Stepwise redesign of a nanobody against a haloarchaeal Hsp20-type chaperone

The target was an Hsp20-type molecular chaperone from Halobacteria, and the sequence used may be a single domain of it. Chaperones of this family help keep unfolding proteins from clumping together. The binder was a nanobody, numbered sequentially along the chain shown rather than by an antibody scheme. Every structure and outcome below is a structure prediction model's reading of the interface; nothing was measured in a laboratory.

Target sequence: MSALRDALSDLPDAVFADLLESETSYLLVLDLPGVTAETAELRVEKGRLVVEARRDKRLPAEFDYVREERPLFLDAEVPLPPDAVADEAEASMERGTLEIRLPKREAASERTIPITTGDEDA

Starting design: QVQLVESGGGLVQPGGSLRLSCVDSRSISGRYFRNWYRQAPGKERELVAALFSSGKAIYADSVKGRFTISRDNAKNTVYLQMRDLKPEDTAVYYCNLEFPRRSGGDPWGQGTQVTVSS

Co-folded model of the target and the binder:
């Protein structure tokens, strides 16, 4: 549970995220303002989605910060639902929003397991 | 306390190679970016390369294919391997770290001078 606790503690402070669900998929939507596809990385580690992103805070040179709260480096770590198929995940980035689509694996079909008679050899 | 020390600069002919090192005397856990910046006389400091925790790198367009950022975590060192150097690569090179949930970067160090002249 430490990984889940870390993800929860990180998200409210640095990255806002929504999780949506359909019959076939999960959709995770992250706000990463100022990030582009080239400055972000999404990977799967030990059943978790890991996002690392860098943004540019380019400002006119004549200004000095009075208060600086926006970090350059954004990260998030979220546990995958157990029925998510991470190998088939698709991600897109547009205007600082990262959308991650995770297909669900299909429920196992019901099947019958044959029962055989014991071995008569001795 | 941040103590980053850049080294490996020098004078080199065009087409030459250098490897810069940045040693951090601290042990740092967690995720952070390791960056190289440079500043030529009369110009703004610019990002040259940044290294994700995974080892993925991003580069300025002007150095892609010629520079490689890498790290040795056992030595708390980040490297910038520079190949096919050009006179426009002449600058003081600085390293720094960027941490999640921090708004500002580390203070700049002394840097290491790279001079490319024929």
């Amino acid at each position: 549970m430490s990984a889940l606790r870390d993800a929860l503690s990180d998200l409210p402070d640095a990255v806002f995220a929504d999780l949506l669900e359909s019959e076939t998929s999960y959709l995770l939507v992250l706000d990463l303002p100022g990030v582009t596809a080239e400055t972000a990385e999404l990977r799967v580690e030990k059943g978790r989605l890991v996002v690392e992103a860098r943004r540019d805070k380019r400002l006119p040179a004549e200004f000095d910060y009075v208060r600086e709260e926006r970090p350059l480096f954004l990260d998030a770590e979220v546990p995958l639902p157990p029925d998510a198929v991470a190998d088939e995940a698709e991600a897109s980035m547009e205007r600082g929003t990262l959308e991650i689509r995770l297909p669900k694996r299909e429920a196992a079909s019901e099947r019958t397991i044959p029962i055989t008679t014991g071995d008569e050899d001795a | 306390q941040v103590q980053l020390v850049e080294s490996g600069g020098g004078l080199v002919q065009p087409g030459g190679s250098l490897r810069l090192s940045c040693v951090d005397s601290r042990s740092i856990s967690g995720r952070y970016f390791r960056n190289w910046y440079r500043q030529a006389p009369g110009k703004e400091r610019e990002l040259v390369a940044a290294l994700f925790s995974s080892g993925k790198a991003i580069y300025a367009d002007s150095v892609k294919g010629r520079f490689t950022i890498s790290r040795d975590n056992a030595k708390n060192t980040v490297y910038l391997q520079m190949r096919d150097l050009k006179p426009e690569d002449t600058a003081v090179y600085y390293c720094n770290l960027e941490f999640p949930r921090r708004s500002g970067g580390d203070p700049w160090g002394q840097g290491t001078q790279v001079t490319v002249s024929s």

In the starting model, the nanobody lay across target strands containing Glu41, Glu52, Arg54 and Phe73, and reached loop residues such as Glu68 and Glu69. In CDR1, Arg31 formed salt bridges with Glu52 and Glu77, although it also sat near the like-charged Arg43, and Phe33 packed against Ala53, Arg54 and Phe73. In CDR2, Phe52 covered Thr39, Ala40, Glu41 and Glu52, flanked by hydrogen bonds from Ser53, Ser54 and Lys56. In CDR3, Glu98 paired with Arg54, Arg101 paired with Asp75, Pro100 rested on Phe73 and Asp75, and Ser103 reached Glu68 and Glu69. The framework residues Tyr37 and Leu47 both met Arg54. Each design below was compared with the best one so far, the current lead, which at the outset was this starting design.

The first design combined F33L, E98I, R102G and S103D. Phe33 packed on target residues Ala53, Arg54 and Phe73; Glu98 formed a salt bridge with Arg54 and packed on Leu72; Arg102 made only slight contact with Pro71 and Leu72; and Ser103 hydrogen-bonded to the backbone of Glu68. With F33L + E98I + R102G + S103D, predicted binding came out weaker than for the current lead, which was kept. The model offered no reliable placement for the new side chains. One possible contributor is that S103D put a negative charge beside Glu68 and Glu69, but the four swaps cannot be separated.

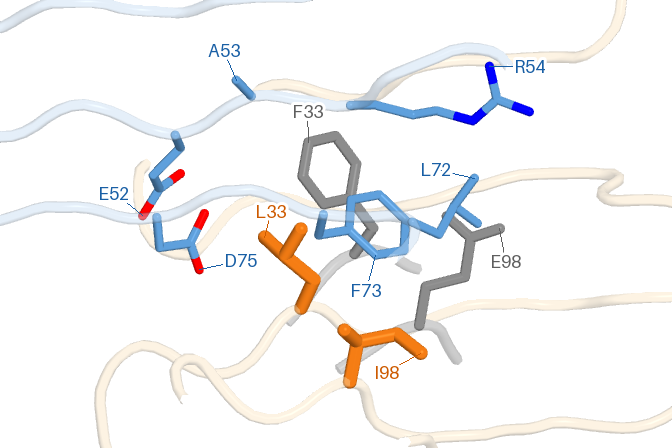
Close-up of E98I and F33L, with the old side chains in gray, the new ones in orange and the target's Glu52, Ala53, Arg54, Leu72, Phe73 and Asp75 in blue. Each close-up shows one of several predicted models, with close polar atoms joined by dashes; a bond that most other predictions lack is treated as absent in the text.

The next design carried R31K, Y32F and F33Q in CDR1 and S54L in CDR2. Arg31 held the salt bridges to Glu52 and Glu77, Tyr32 just reached Phe73, Phe33 packed on Ala53, Arg54 and Phe73, and Ser54 hydrogen-bonded to Glu41. When R31K + Y32F + F33Q + S54L was introduced, what we saw was looser predicted binding, and the current lead stood. No trustworthy pose was available for the new contacts. F33Q exchanged an aromatic ring for a polar amide and S54L removed a hydroxyl group, so either may have contributed.

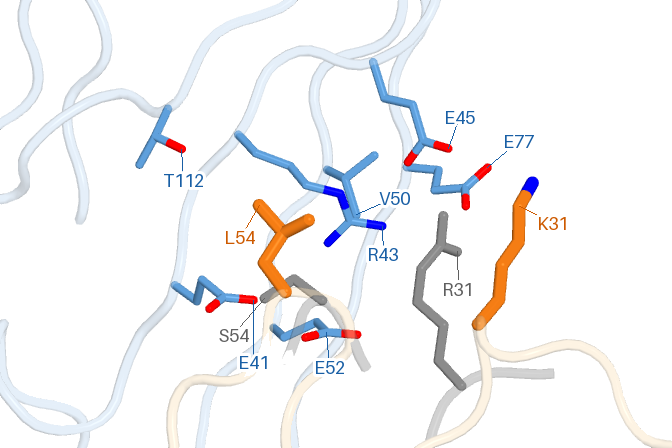
Close-up of R31K and S54L, with the target's Glu41, Arg43, Glu45, Val50, Glu52, Glu77 and Thr112 drawn.

F52H was then tested alone. Phe52, in CDR2, packed across target residues Thr39, Ala40, Glu41 and Glu52. Put simply, F52H was predicted to make this binder stick to the target far less tightly, and Phe52 was retained. The model did not settle on a dependable position for His52. Histidine is aromatic too, but smaller and more polar, and probably a poorer cover for this patch.

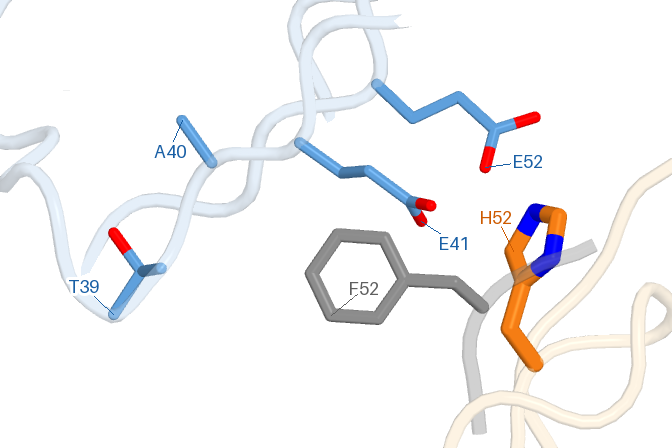
Close-up of F52H, with the target's Thr39, Ala40, Glu41 and Glu52 drawn.

R101N changed CDR3, where Arg101 formed a salt bridge with target residue Asp75. R101N vs. the current lead, in predicted binding: advantage to the variant, which became the new lead. Asn101 packed on Pro12 and Asp75, shared a backbone-to-backbone hydrogen bond with Phe73, and used its side chain to hydrogen-bond to the backbone of Asp75. Phe33 lost its packing on Ala53. A short, neutral amide may suit this spot better than a long charged chain, because it can hydrogen-bond at close range.

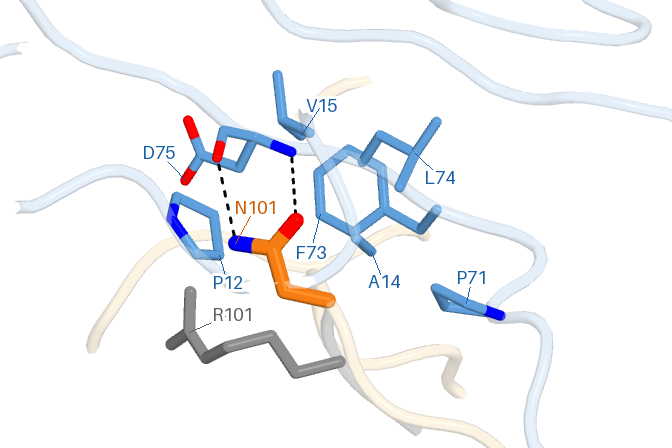
Close-up of R101N, with the target's Pro12, Ala14, Val15, Pro71, Phe73, Leu74 and Asp75 drawn.

Y32M came next, in CDR1, where Tyr32 made only marginal contact with target residue Phe73. Predicted binding to the target under Y32M was preserved, at about the level of the current lead, which was not replaced. Met32 had no lasting contact with the target. Since Tyr32 had contributed so little, there was probably little to lose.

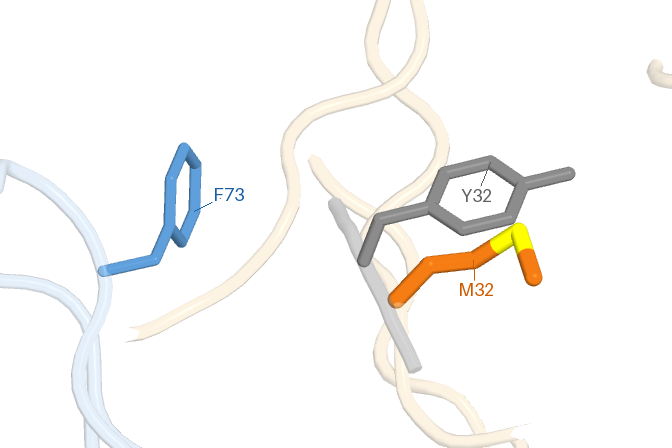
Close-up of Y32M, with the target's Phe73 drawn.

R31N removed the positive charge at the CDR1 position that, in the current lead, formed salt bridges with Asp75 and Glu77 and packed on Val50, Glu52 and Asp75, despite lying near Arg43. With R31N, predicted binding came out weaker than for the current lead, and Arg31 stayed. Asn31 kept no stable contact with the target. Its neutral, shorter side chain cannot form those salt bridges, which likely explains at least part of the loss.

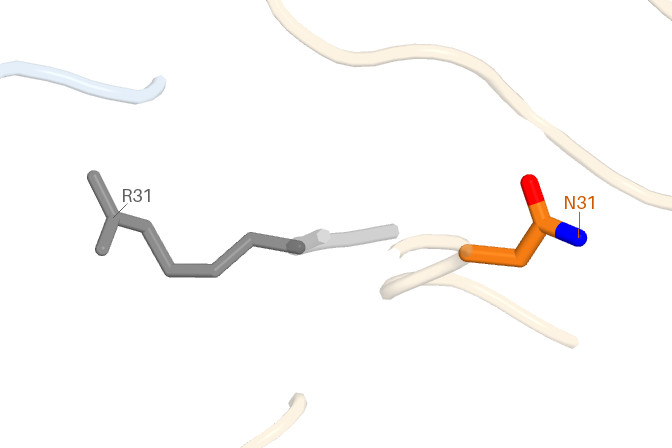
Close-up of R31N, with the old binder laid onto the new pose; no target residue is close enough to be drawn.

K56R exchanged one positively charged CDR2 side chain for another. Lys56 hydrogen-bonded to the backbone of target residues Glu38 and Ala40 and packed on Glu41. When K56R was introduced, what we saw was steady predicted binding, about equal to the current lead, which remained in place. Arg56 reproduced all of those contacts, and nearby Ser54 gained packing on Arg43. With charge and contacts both conserved, the similar result is unsurprising.

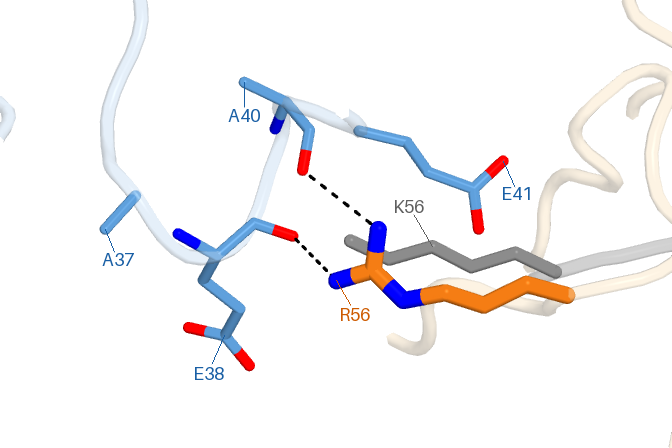
Close-up of K56R, with the target's Ala37, Glu38, Ala40 and Glu41 drawn.

A further design joined Y32N, S53G, S54K and N101F. Tyr32 lay at the margin of Phe73, Ser53 hydrogen-bonded to Glu52, Ser54 hydrogen-bonded to Glu41, and Asn101 held its contacts with Pro12, Phe73 and Asp75. Put simply, Y32N + S53G + S54K + N101F was predicted to make this binder stick to the target far less tightly, so none of the four was kept. The new side chains had no pose worth interpreting. N101F gave up an amide that hydrogen-bonded to the target, and S53G a hydroxyl, but their separate effects are unknown.

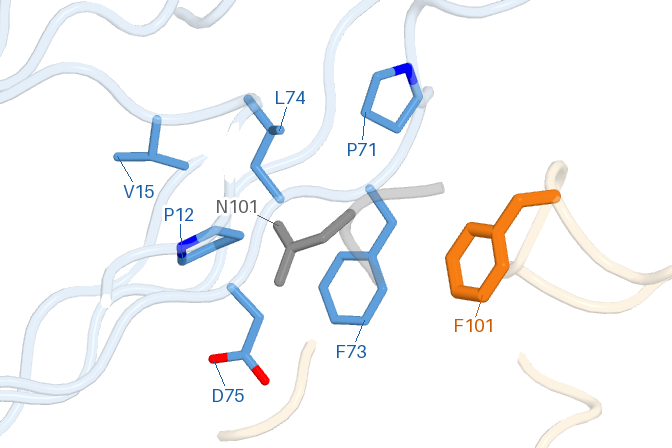
Close-up of N101F, with the variant laid onto the earlier design's pose and the target's Pro12, Val15, Pro71, Phe73, Leu74 and Asp75 drawn.

The following design held F33L, S54K, F99Y and P100F. In the current lead, Phe33 packed on target residues Arg54 and Phe73, Ser54 hydrogen-bonded to Glu41, Phe99 only skirted Phe73, and Pro100 packed on Phe73 and Asp75. F33L + S54K + F99Y + P100F vs. the current lead, in predicted binding: advantage to the current lead. The model could not place the replacements with confidence. P100F put a much bulkier side chain into a close contact, which may have caused crowding, though any of the four could be responsible.

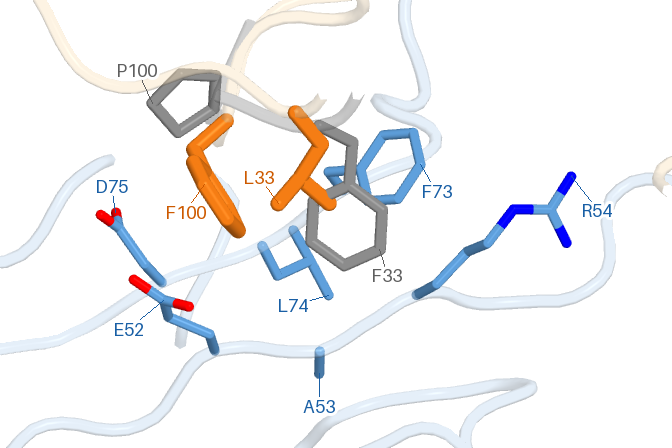
Close-up of P100F and F33L, with the target's Glu52, Ala53, Arg54, Phe73, Leu74 and Asp75 drawn.

K56F returned to CDR2, where Lys56 hydrogen-bonded to the backbone of Glu38 and Ala40 and packed on Glu41. Predicted binding to the target under K56F was improved, and the swap was carried forward alongside R101N. Phe56 kept the packing on Glu41 but gave up both hydrogen bonds, while Asn101 gained one to Asp75. The contacts explain this gain only partly; the broad aromatic ring may simply cover this surface better than a flexible charged chain.

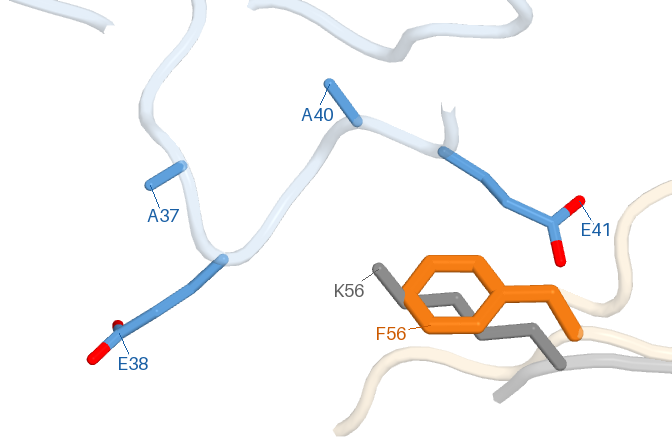
Close-up of K56F, with the target's Ala37, Glu38, Ala40 and Glu41 drawn.

P100N altered the CDR3 proline that packed on target residues Phe73, Leu74 and Asp75. With P100N, predicted binding came out far weaker than for the current lead, and Pro100 was kept. No firm position emerged for Asn100. Asparagine is more polar than proline, and probably a poorer partner for the nonpolar side chains of Phe73 and Leu74.

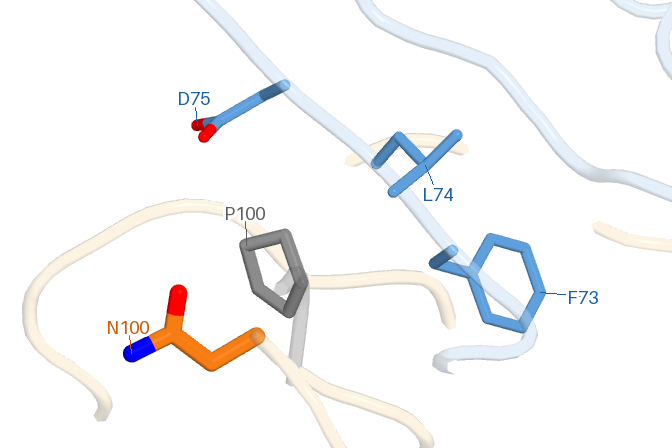
Close-up of P100N, with the variant laid onto the earlier design's pose and the target's Phe73, Leu74 and Asp75 drawn.

Another design combined N35Y in CDR1 with S53N, S54K and F56W in CDR2. Asn35 packed on Phe73, Ser53 hydrogen-bonded to Glu52, Ser54 hydrogen-bonded to Glu41 and packed on Arg43, and Phe56 packed on Glu41. When N35Y + S53N + S54K + F56W was introduced, what we saw was much looser predicted binding, and the current lead went on unchanged. The model gave no credible view of the altered contacts. All four swaps added bulk, so crowding is plausible, but no single one can be blamed.

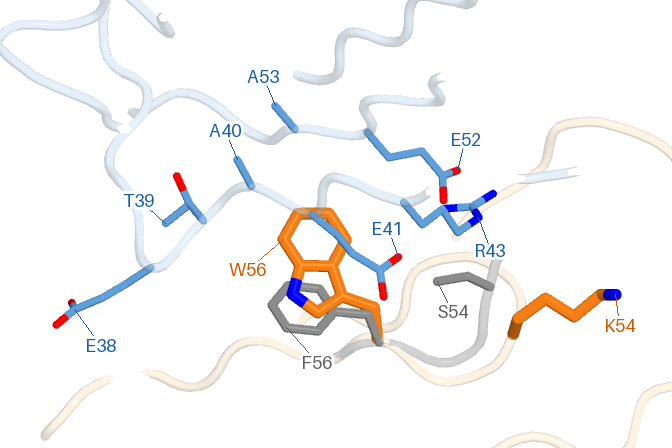
Close-up of F56W and S54K, with the variant laid onto the earlier design's pose and the target's Glu38, Thr39, Ala40, Glu41, Arg43, Glu52 and Ala53 drawn.

F99I tested a CDR3 position whose phenylalanine had only peripheral contact with target residue Phe73. Put simply, F99I was predicted to make this binder stick to the target just as before, and Phe99 was left in place. Ile99 made no consistent contact. The ring had been doing little at the interface, so its loss probably cost little.

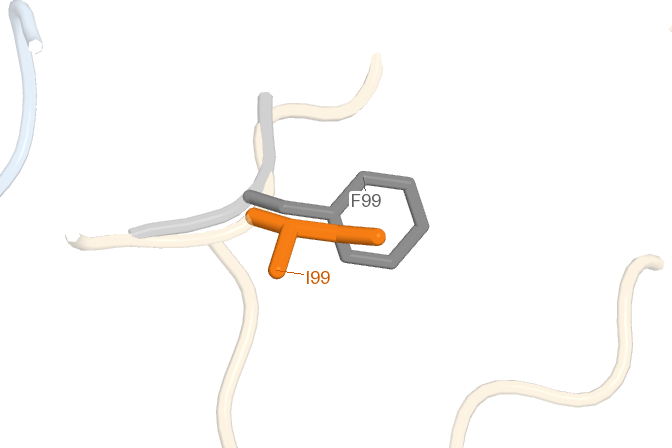
Close-up of F99I; no target residue is close enough to be drawn.

R31K, seen earlier within a combination, was now made alone. Arg31 formed salt bridges with Asp75 and Glu77 and packed on Glu52, with Arg43 close by. R31K vs. the current lead, in predicted binding: a tie, and Arg31 was retained. Lys31 kept both salt bridges and packed on Asp75, while remaining near Arg43. Elsewhere, Pro100 lost its packing on Phe73, and Asn101 packed on Asp75 instead of hydrogen-bonding to its side chain. The conserved positive charge likely accounts for the similar result.

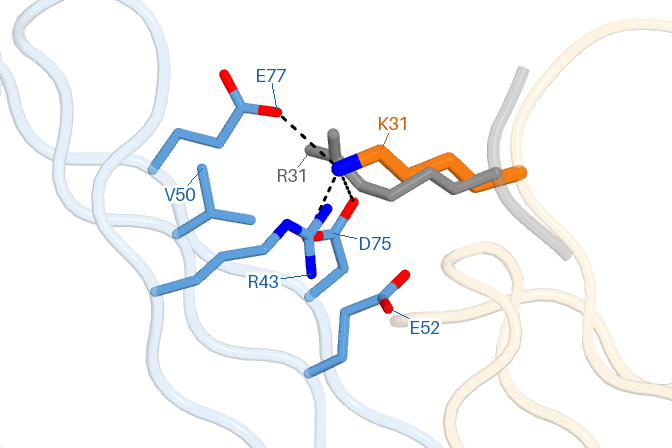
Close-up of R31K, with the target's Arg43, Val50, Glu52, Asp75 and Glu77 drawn.

F52K revisited the central CDR2 phenylalanine, which now packed on target residues Thr39, Ala40, Glu41, Glu52 and Ala53. Predicted binding to the target under F52K was severely impaired, and Phe52 stayed. Lys52 had no pose that could be relied on. Its positive charge might have been expected to attract Glu41 and Glu52, but this apparently did not make up for the lost aromatic surface.

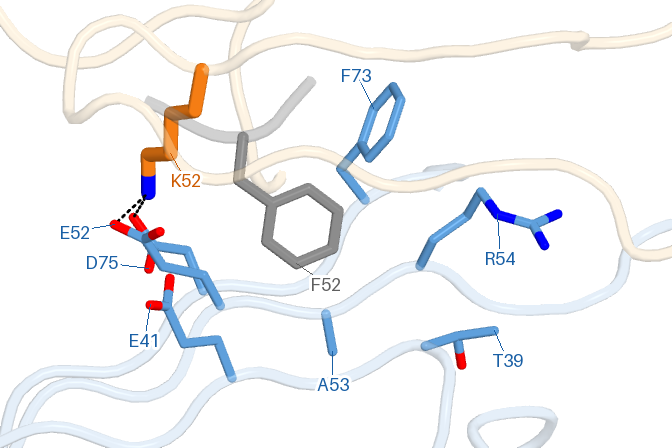
Close-up of F52K, with the target's Thr39, Glu41, Glu52, Ala53, Arg54, Phe73 and Asp75 drawn.

Y32P, R34V, S53T and S103N were then introduced together. Tyr32 and Arg34 had no stable target contact, Ser53 hydrogen-bonded to Glu52, and Ser103 hydrogen-bonded to the backbone of Glu68 while packing on Glu68 and Glu69. With Y32P + R34V + S53T + S103N, predicted binding came out stronger than for the current lead, and all four were carried forward. Thr53 hydrogen-bonded to Glu52 through both backbone and side chain and also packed on it. Asn103 hydrogen-bonded to the backbone of both Glu68 and Glu69, Val34 lightly met Phe73, and Pro32 touched nothing consistently. Asn35 gained a hydrogen bond to Arg54, and Phe52 spread onto Arg54 and Phe73, while Arg31 lost its packing on Glu52 and its salt bridge with Asp75. The added contacts of Thr53 and Asn103 may have helped, but the gain belongs to the set.

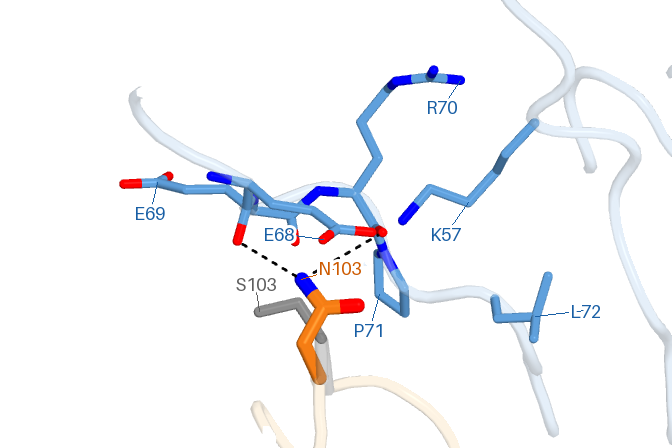
Close-up of S103N, with the target's Lys57, Glu68, Glu69, Arg70, Pro71 and Leu72 drawn.

F56V was made on this new lead, in which Phe56 packed on target residue Glu41. When F56V was introduced, what we saw was far looser predicted binding, and Phe56 was kept. The model reached no secure placement for Val56. Valine is nonpolar but small and lacks an aromatic ring, so it probably covers less of the surface around Glu41.

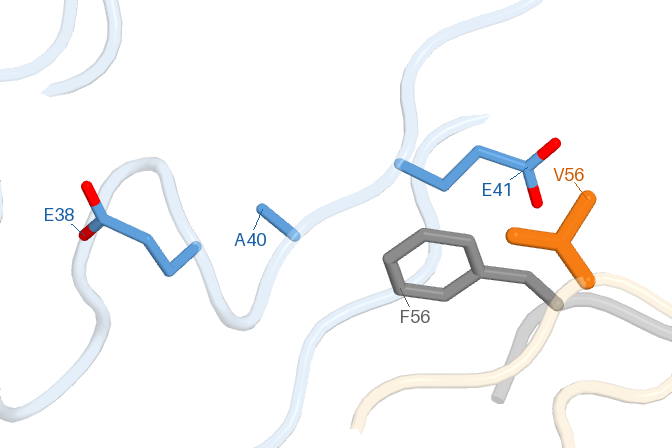
Close-up of F56V, with the target's Glu38, Ala40 and Glu41 drawn.

The best design overall was therefore the one carrying Y32P + R34V + S53T + K56F + R101N + S103N. It was predicted to bind far more strongly than the starting design, with moderate confidence in its modelled interface.

Final design: QVQLVESGGGLVQPGGSLRLSCVDSRSISGRPFVNWYRQAPGKERELVAALFTSGFAIYADSVKGRFTISRDNAKNTVYLQMRDLKPEDTAVYYCNLEFPNRNGGDPWGQGTQVTVSS

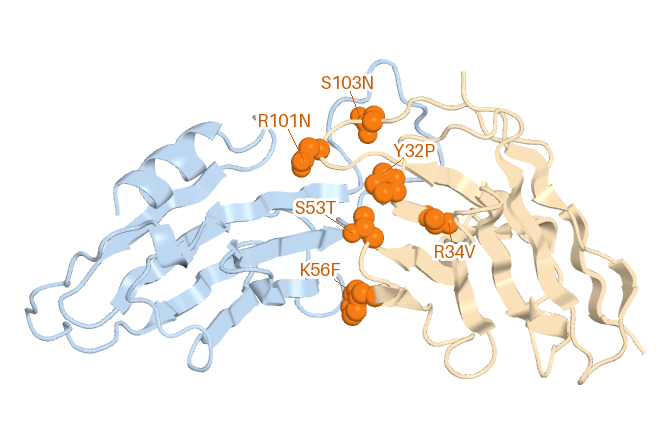
The whole final complex, with the target in pale blue, the binder in pale orange and the side chains that differ from the start as orange spheres.

Taken together, the predictions favor a binder that lays nonpolar and aromatic surface over the target's strands and places compact polar groups around it. Position 52 carries the center: it wants phenylalanine, and both histidine and lysine were predicted to be far worse. Position 56 also favors phenylalanine; arginine merely matched the original lysine, valine was far worse, and tryptophan was tried only within a losing combination. Position 100 favors proline against Phe73 and its neighbors, with asparagine a large predicted loss. At position 101, asparagine was preferred to arginine, consistent with its hydrogen bonds near Phe73 and Asp75.

Position 31 favored a positive charge when tested alone, with lysine equal to arginine and asparagine worse, although the final model relied less on that residue. Positions 32 and 99 tolerated single changes and offer room for variation. Threonine at 53 and asparagine at 103, facing Glu52 and the Glu68-Glu69 loop, look promising but were only tested together with other swaps. The same caution applies to the apparent preferences for phenylalanine at 33 and serine at 54, whose replacements appeared only in losing combinations. Against this target, the predictions advise against putting polar or charged side chains in place of Phe52 or Pro100, shrinking the ring at 56, or removing the charge at 31 without something to compensate. Adding negative charge near Glu68 and Glu69 is also a reasonable thing to avoid, though that rests on general chemistry and one unresolved combination.